Minibinder designs against a CinA C-terminal domain-containing protein

The target was a CinA C-terminal domain-containing protein from Paenalcaligenes hominis.

Target sequence: MSTQAQPLINRLFELKLTITTVESCTAGLVASLLSEHPKAGSLLESGLVTYTPESKMDLLGIHPGIFEKYNLTSEKVAHEMAVGAAKLTRATTVIATTGVLDDTAEPEIPAGTVCFAWLYKMGETKPKLFTRTHVFDGSEQDRCQQAALYALTLAAELYEQHVHSKDAKHS

Starting binder sequence: EKMVKVDIIRDEETGKPVPIVIKEKQKKRAKENFKKVSEKGKKFKVEEVKVPKSELREFVKEVLS

In silico complex, binder last:
């Protein structure tokens, strides 16, 4: 796990990102992987772990009506988690995870489903925010590890593809 | 009036809270994730605090500042 994560974390560091995670199903694993980097003090601002709807409402300011309309495992909830955490941190980037890692399934939500959000602060303008849903296979532990790697991989890729100015690289 | 338990896993070298865990069964899993990092020589301190529910967001914002 941590050996696979090192190239991804090096890439995030080289992009000059500062990261706060807000994790539900991954329980701080994304933050823990980032914390292993020799320069984690420059890269990882913090991690937040919330599990219940009540904790998400209390800490992140997510309106109760969101949970009446959307499943906890949804891109909307991941989106709201990222927005809420962004108000609490000075980090330029927020990574949110929420999902079902055990074999519990619902009609519309297969077991192993994780929803993600990546929020990139853009100075004075609206942040750029992306969401994804992915279904992971394997044990609960396998799914958690895959989800954390997926979160870090996409954090770099989405930034490079949609946020980072190509002109800045040629100046 | 309602109190919320907050666990702060703090990196002893940087002083940063990584992570802040809100009154959850997840605190055991969070500690286990950081146990592997501790085995590689990093030191973490766990602090438990009770905070009024109405003050939770400001408390966390101050810890993160």
């Amino acid at each position: 796990m941590s050996t696979q994560a090192q190239p991804l974390i090096n890439r995030l560091f080289e992009l000059k990102l500062t990261i706060t995670t807000v994790e539900s199903c991954t329980a701080g694993l994304v933050a823990s992987l980032l914390s292993e980097h020799p320069k984690a003090g420059s890269l990882l601002e913090s991690g937040l772990v919330t599990y219940t709807p009540e904790s998400k409402m209390d800490l992140l300011g997510i309106h109760p009506g969101i949970f009446e309309k959307y499943n906890l495992t949804s891109e909307k909830v991941a989106h709201e988690m990222a927005v809420g955490a962004a108000k609490l941190t000075r980090a330029t980037t927020v990574i949110a995870t929420t999902g079902v890692l055990d074999d519990t399934a619902e009609p519309e939500i297969p077991a192993g489903t994780v929803c993600f959000a990546w929020l990139y602060k853009m100075g004075e303008t609206k942040p750029k925010l992306f969401t994804r849903t992915h279904v992971f296979d394997g044990s609960e532990q396998d799914r958690c590890q895959q989800a954390a790697l997926y979160a870090l991989t996409l954090a770099a890729e989405l930034y490079e593809q949609h946020v980072h100015s190509k002109d800045a690289k040629h100046s | 009036e309602k109190m919320v338990k907050v666990d702060i896993i703090r990196d002893e070298e940087t002083g940063k809270p990584v992570p802040i865990v809100i009154k959850e069964k997840q605190k055991k899993r969070a500690k286990e994730n950081f146990k592997k990092v501790s085995e590689k020589g990093k030191k973490f301190k766990v602090e438990e605090v009770k905070v009024p529910k109405s003050e939770l967001r400001e408390f966390v914002k101050e810890v993160l500042s």

All structures and binding effects described here were predicted by computation, and none is an experimental result.

The predicted effect of V4I and I22L on the starting binder was stronger binding, and this design became the current lead. Position 4 had no lasting target contact with either side chain. In a binder loop, I22 had formed a backbone hydrogen bond with target V49 and touched T50, S55 and L59, whereas L22 lay against V49, T50 and Y51. The binder's second strand also paired differently, with P17 now bonded to the backbone of target G47. That rearrangement may have helped, though neither substitution was tried alone.

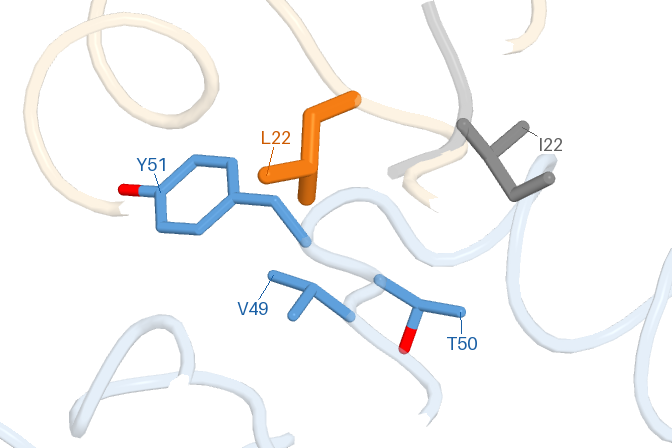
I22L beside target V49, T50 and Y51, with the old side chain in gray, the new one in orange and target residues in blue. Dashes in these pictures mark polar contacts in a single prediction; the text counts only contacts that most of the models share.

The P19T and K61E variant was predicted to bind about as well as the current lead, which was kept. On the second strand, P19 had touched target L48 and hydrogen-bonded to the V49 backbone. T19 touched target G47 instead, and binder V18 and I20 formed backbone bonds to G47, perhaps compensating. In the second helix, position 61 stayed against target L88 despite the charge reversal.

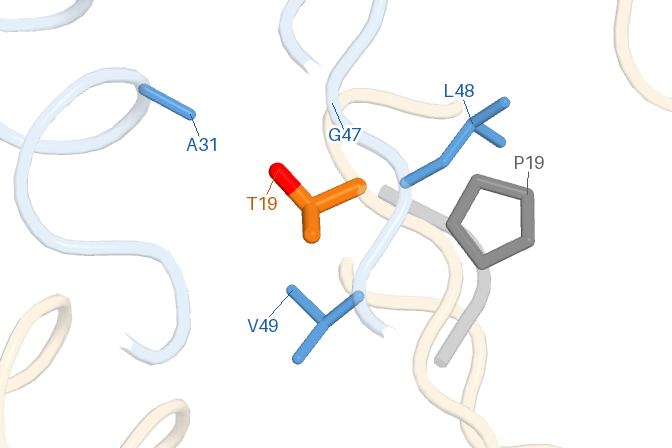
P19T near target G47, L48 and V49.

With T14Q and P17K, the modelled association seemed to deteriorate sharply. Q14, in a binder loop, kept its contact with target G41 and added a hydrogen bond there. However, P17 had rested on target S46 and bonded to both S46 and G47, which K17 only grazed. Loss of this strand anchor was the more plausible cause.

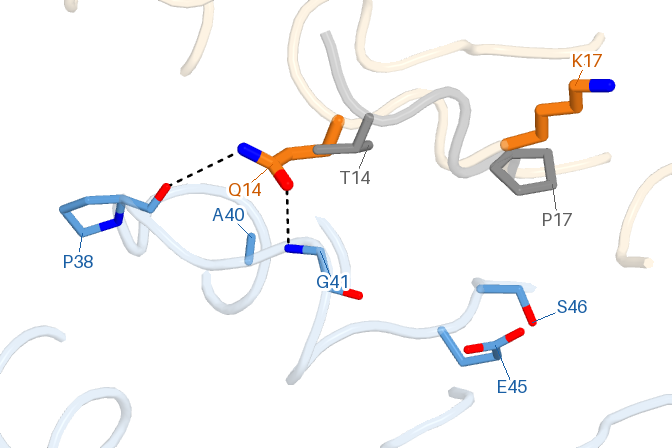
T14Q and P17K near target G41, E45 and S46.

In terms of predicted binding, A30F and V37F made the binder far inferior to the current lead. Both sat in the first helix, where F30 made fuller contact with target A27 than alanine had, and F37 met target S32 and E36 as valine had. Binder F34 lost target A31 and S32, and P19 lost its bond to V49, suggesting that the added bulk pushed the binder out of place.

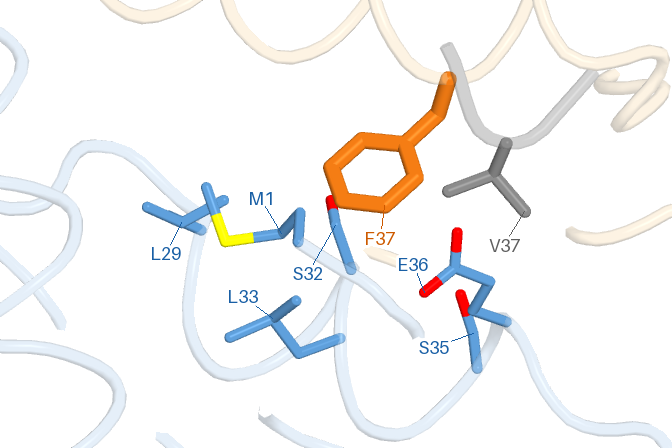
V37F near target S32, S35 and E36.

After P17Y and K61A, the computed affinity was lower. Y17 kept a hydrogen bond to target S46 but lost proline's close fit there and its backbone bond to G47, and binder P19 let go of V49. The short A61 hardly reached target L88, which lysine had touched. Either loss could have contributed.

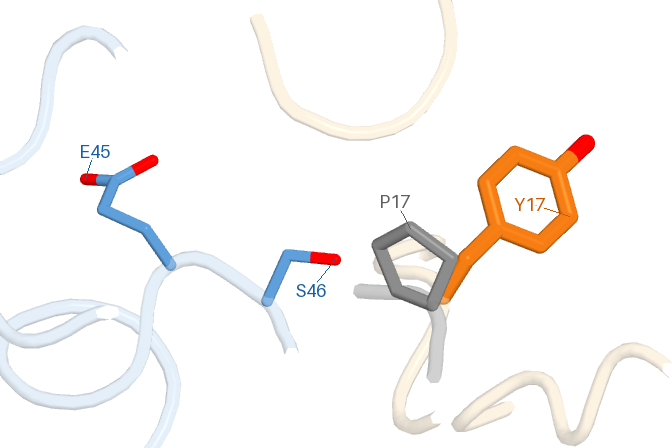
P17Y beside target E45 and S46.

The expected effect of P19V was neither stronger nor weaker binding, so the current lead stayed. Like threonine, valine traded contacts with target L48 and V49 for one with G47, while binder V18 gained a backbone bond to G47. Both residues are beta-branched and favor strands, which may explain why they could stand in for proline.

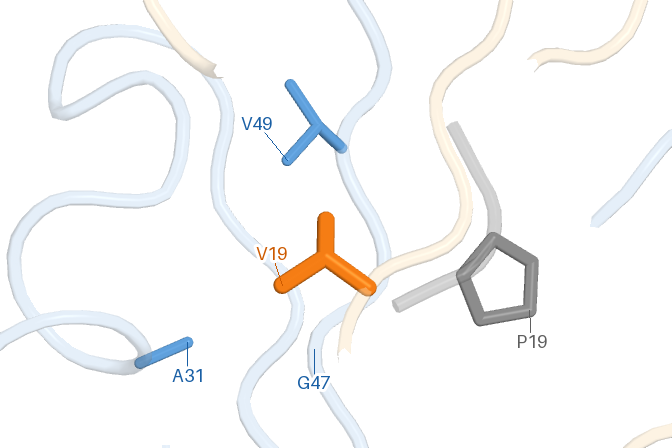
P19V near target A31, G47 and V49.

The K16N and F34H variant was predicted to bind worse. On the second strand, K16 had touched target G41 and formed a salt bridge with E45. N16 offered only a hydrogen bond to the L44 backbone, although it removed a positive charge from near target R90. H34 hydrogen-bonded to target S32 but lost phenylalanine's contact with A31. The new polar bonds apparently did not repay these losses.

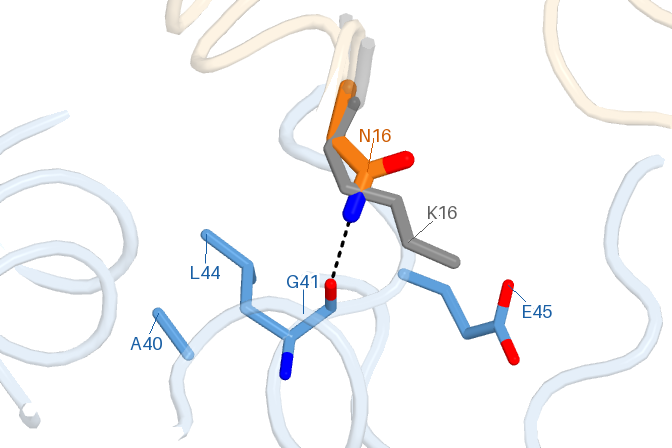
K16N near target G41, L44 and E45.

With K23N and S65L, the modelled association seemed to hold, and the current lead was unchanged. Loop residue 23 lay against target Y51 as either lysine or asparagine, and the binder's last residue remained at the fringe of target R90. Neither side chain appeared to matter much.

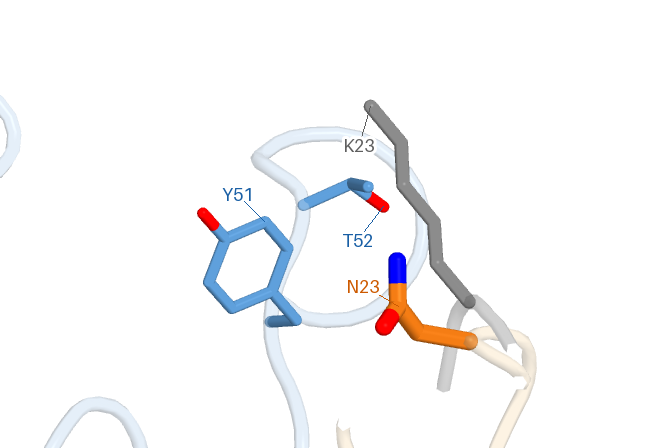
K23N beside target Y51 and T52.

In terms of computed binding, V18A and V60F left the binder far inferior to the current lead. V18 had rested on target G47, which alanine scarcely reached. In the second helix, F60 kept valine's contact with target L59 and added L48. Yet the backbone bonds from binder P17 and P19 to target G47 and V49 disappeared, as did the salt bridge from binder K53 to target E54. A smaller strand residue, a crowding ring or both may have loosened the pairing.

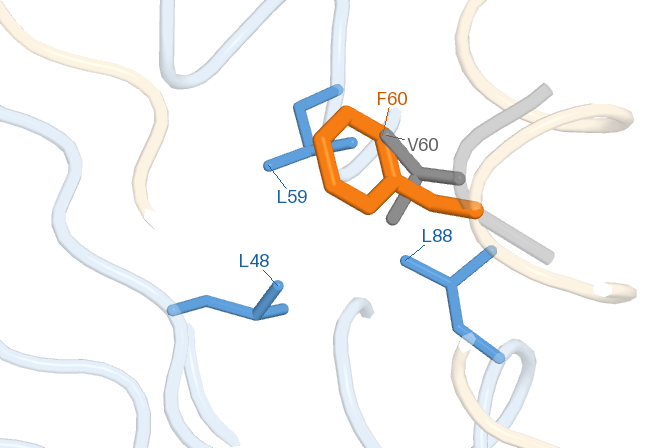
V60F among target L48, L59 and L88.

After K40E and K61E, the predicted affinity was much lower. In the first helix, K40 had formed a salt bridge with target E36, whereas E40 had no lasting contact. E61 still touched target L88. Since K61E had been tolerated alongside P19T, the likelier cause was the acid placed near E36.

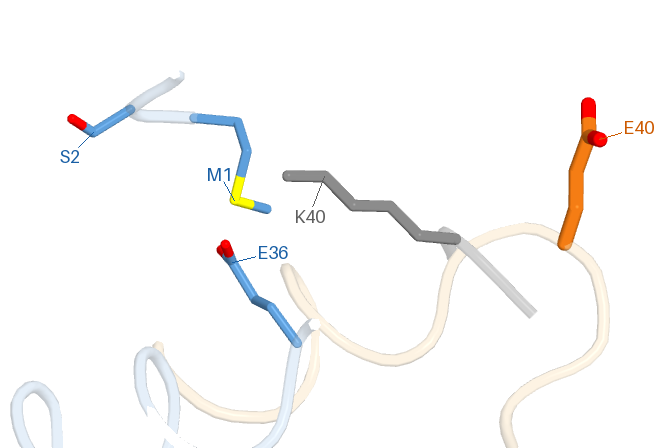
K40E near target M1, S2 and E36.

The predicted effect of Q26E and K40E was much weaker binding. Position 26, in the first helix, stayed against target Y51. E40 again lost the bridge to target E36 and only brushed M1, and binder K53 lost its bridge to target E54. This second large drop with K40E supported a need for positive charge there, although a cost from Q26E could not be excluded.

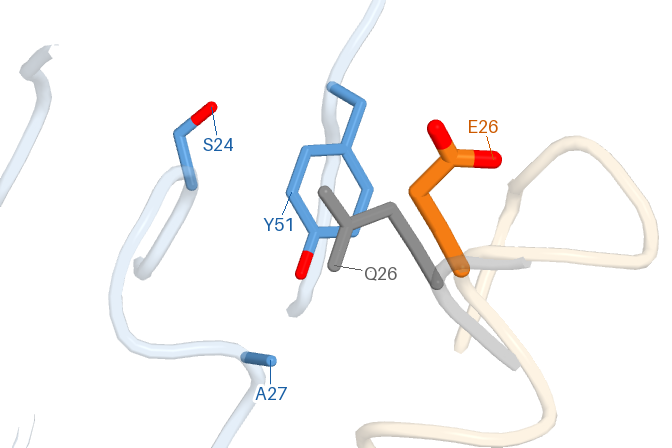
Q26E near target S24, A27 and Y51.

The P19S and V37L variant was predicted to bind worse. S19 hydrogen-bonded to the backbone of target G47 in place of proline's contacts with L48 and V49, and binder K16 lost its bridge to target E45. L37 touched target S32 and E36 as valine had. Serine may have supported the strand less well than threonine or valine, but the larger leucine could also have been responsible.

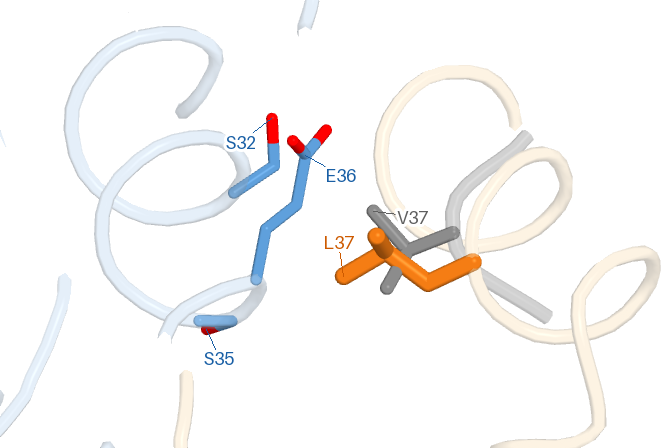
V37L near target S32, S35 and E36.

With I20M, the modelled association seemed to improve greatly, and this design became the current lead. Both side chains lay against target V49 from the second strand. Elsewhere, binder V21 gained contact with target S55, A30 with A27, and R29 formed a salt bridge with E140, while P17 lost its hydrogen bond to S46. Flexible, unbranched methionine may have let the strand and first helix settle more closely. The E140 bridge was probably not enough by itself, since several poorer designs also had it.

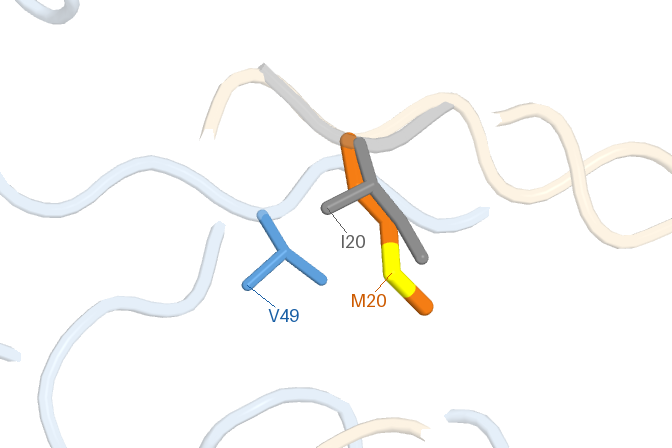
I20M beside target V49.

In terms of predicted binding, P17Y, now tried alone, made the binder far inferior to the current lead. Y17 retained the backbone bond to target G47 but lost proline's contact with S46. That small change did not fully explain the drop, and proline's rigid ring may also have held the strand in shape.

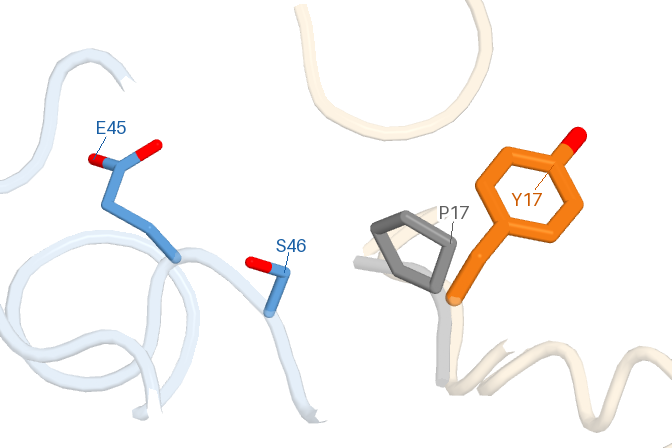
P17Y next to target E45 and S46.

After K2H and P17H, the computed affinity was much lower. Near the binder's N-terminus, K2 had formed a salt bridge with target E54, and histidine made no lasting contact. H17 only skimmed target S46 and G47, losing the backbone bond, and binder F44 left target S35. The result matched the other replacements of P17, though the lost bridge may have added to it.

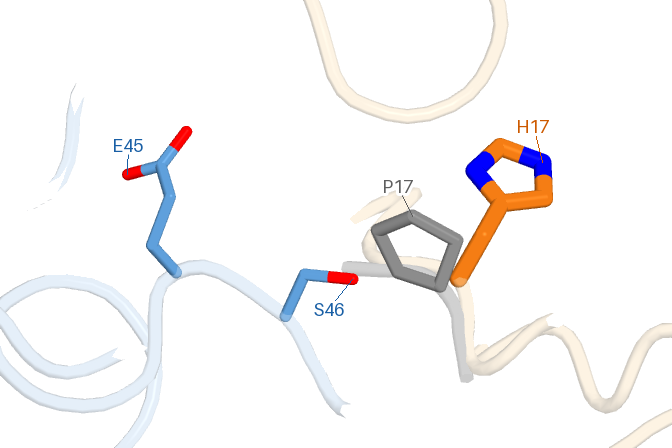
P17H beside target E45 and S46.

The predicted effect of P19A was weaker binding. Alanine gave up proline's contacts with target L48 and V49 for a backbone hydrogen bond to S46, and binder P17 lost its fit against S46. Together with the earlier variants, this suggested that small, unbranched side chains served position 19 less well than proline or beta-branched ones.

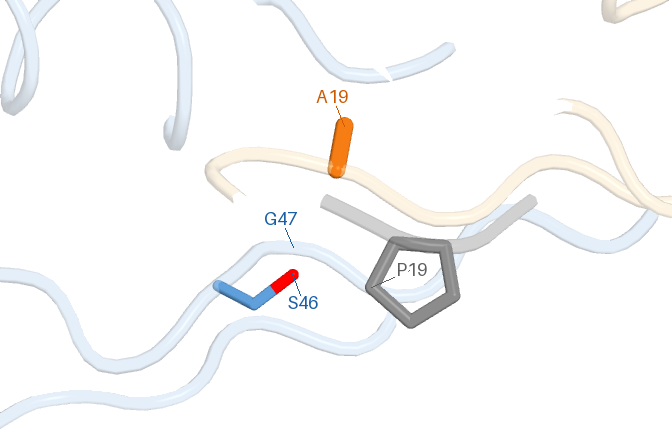
P19A near target S46 and G47.

The L64K variant was predicted to bind much worse. At the end of the second helix, L64 had nestled against target S46, L48 and L88. Lysine kept and hydrogen-bonded to S46 but lost both leucines, and binder P17 again lost contact with S46. A charged side chain was presumably a poor match for this hydrophobic patch.

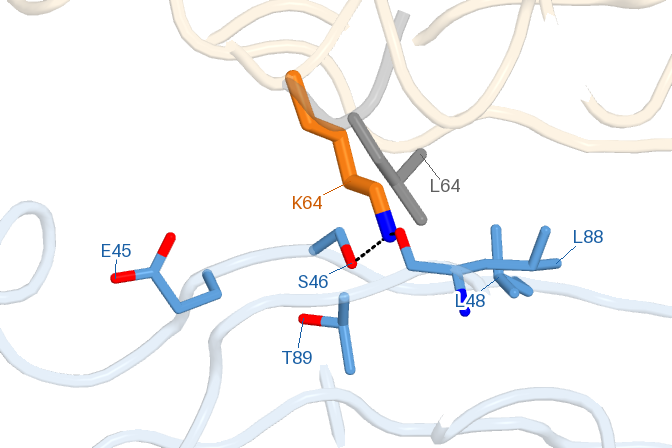
L64K among target S46, L48 and L88.

With K2Q and K16L, the modelled association seemed to deteriorate markedly. Q2 had no lasting contact, while L16 lay against target L44 and E45 without a charge to pair with the glutamate. The salt bridges to target E54 and E45 were thus removed together, and their shares of the loss could not be separated.

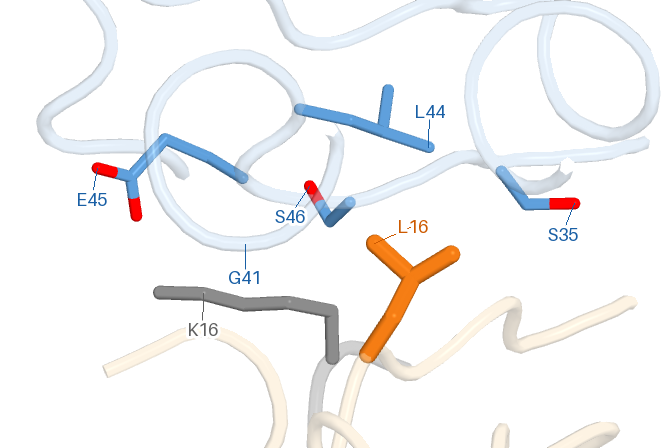
K16L near target G41, L44 and E45.

In terms of modelled binding, R57K left the binder far inferior to the current lead. From the second helix, R57 had lain against target L59 and G61, whereas lysine touched L88 instead. The charge was unchanged, so arginine's reach and flat guanidinium group were probably what suited this site.

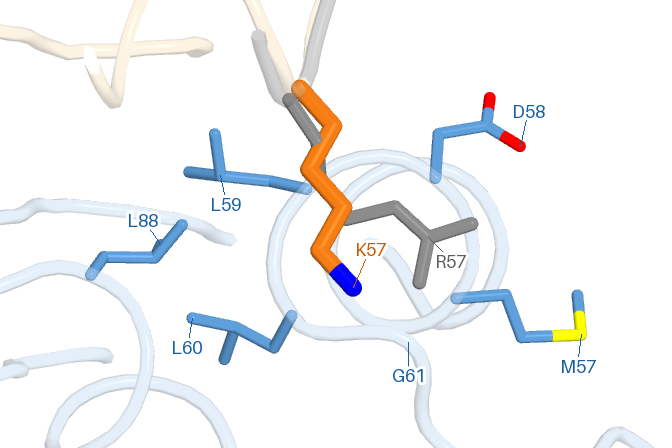
R57K near target L59, G61 and L88.

The best design overall carried V4I, I20M and I22L. It was predicted to bind far better than the starting binder, with a confidently modelled interface.

Final binder sequence: EKMIKVDIIRDEETGKPVPMVLKEKQKKRAKENFKKVSEKGKKFKVEEVKVPKSELREFVKEVLS

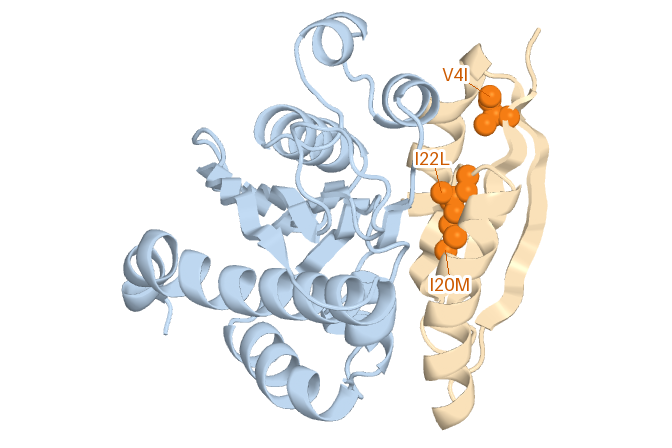
The final complex, with the target in pale blue, the binder in pale orange and side chains differing from the start as orange spheres.

Overall, the predictions favored a binder strand paired with target G47 and V49. They preferred proline at binder position 17 and methionine over isoleucine at 20, and accepted proline, valine or threonine at 19. L22, which arrived together with I4, lay against target V49 and T50. In the second helix, they favored arginine at 57 against target L59 and G61, and hydrophobic leucine at 64 against L48 and L88. Lysines at binder positions 2, 16 and 40, facing target E54, E45 and E36, also appeared worth keeping, although each was changed only in combination.

The predictions disfavored replacing P17, shrinking position 19 to alanine or serine, placing an acid at 40, and putting lysine at 57 or 64. Designs with bulkier residues at 30, 37 or 60 also fared worse, always with a second substitution present. Positions 23 and 65 appeared the most open to change.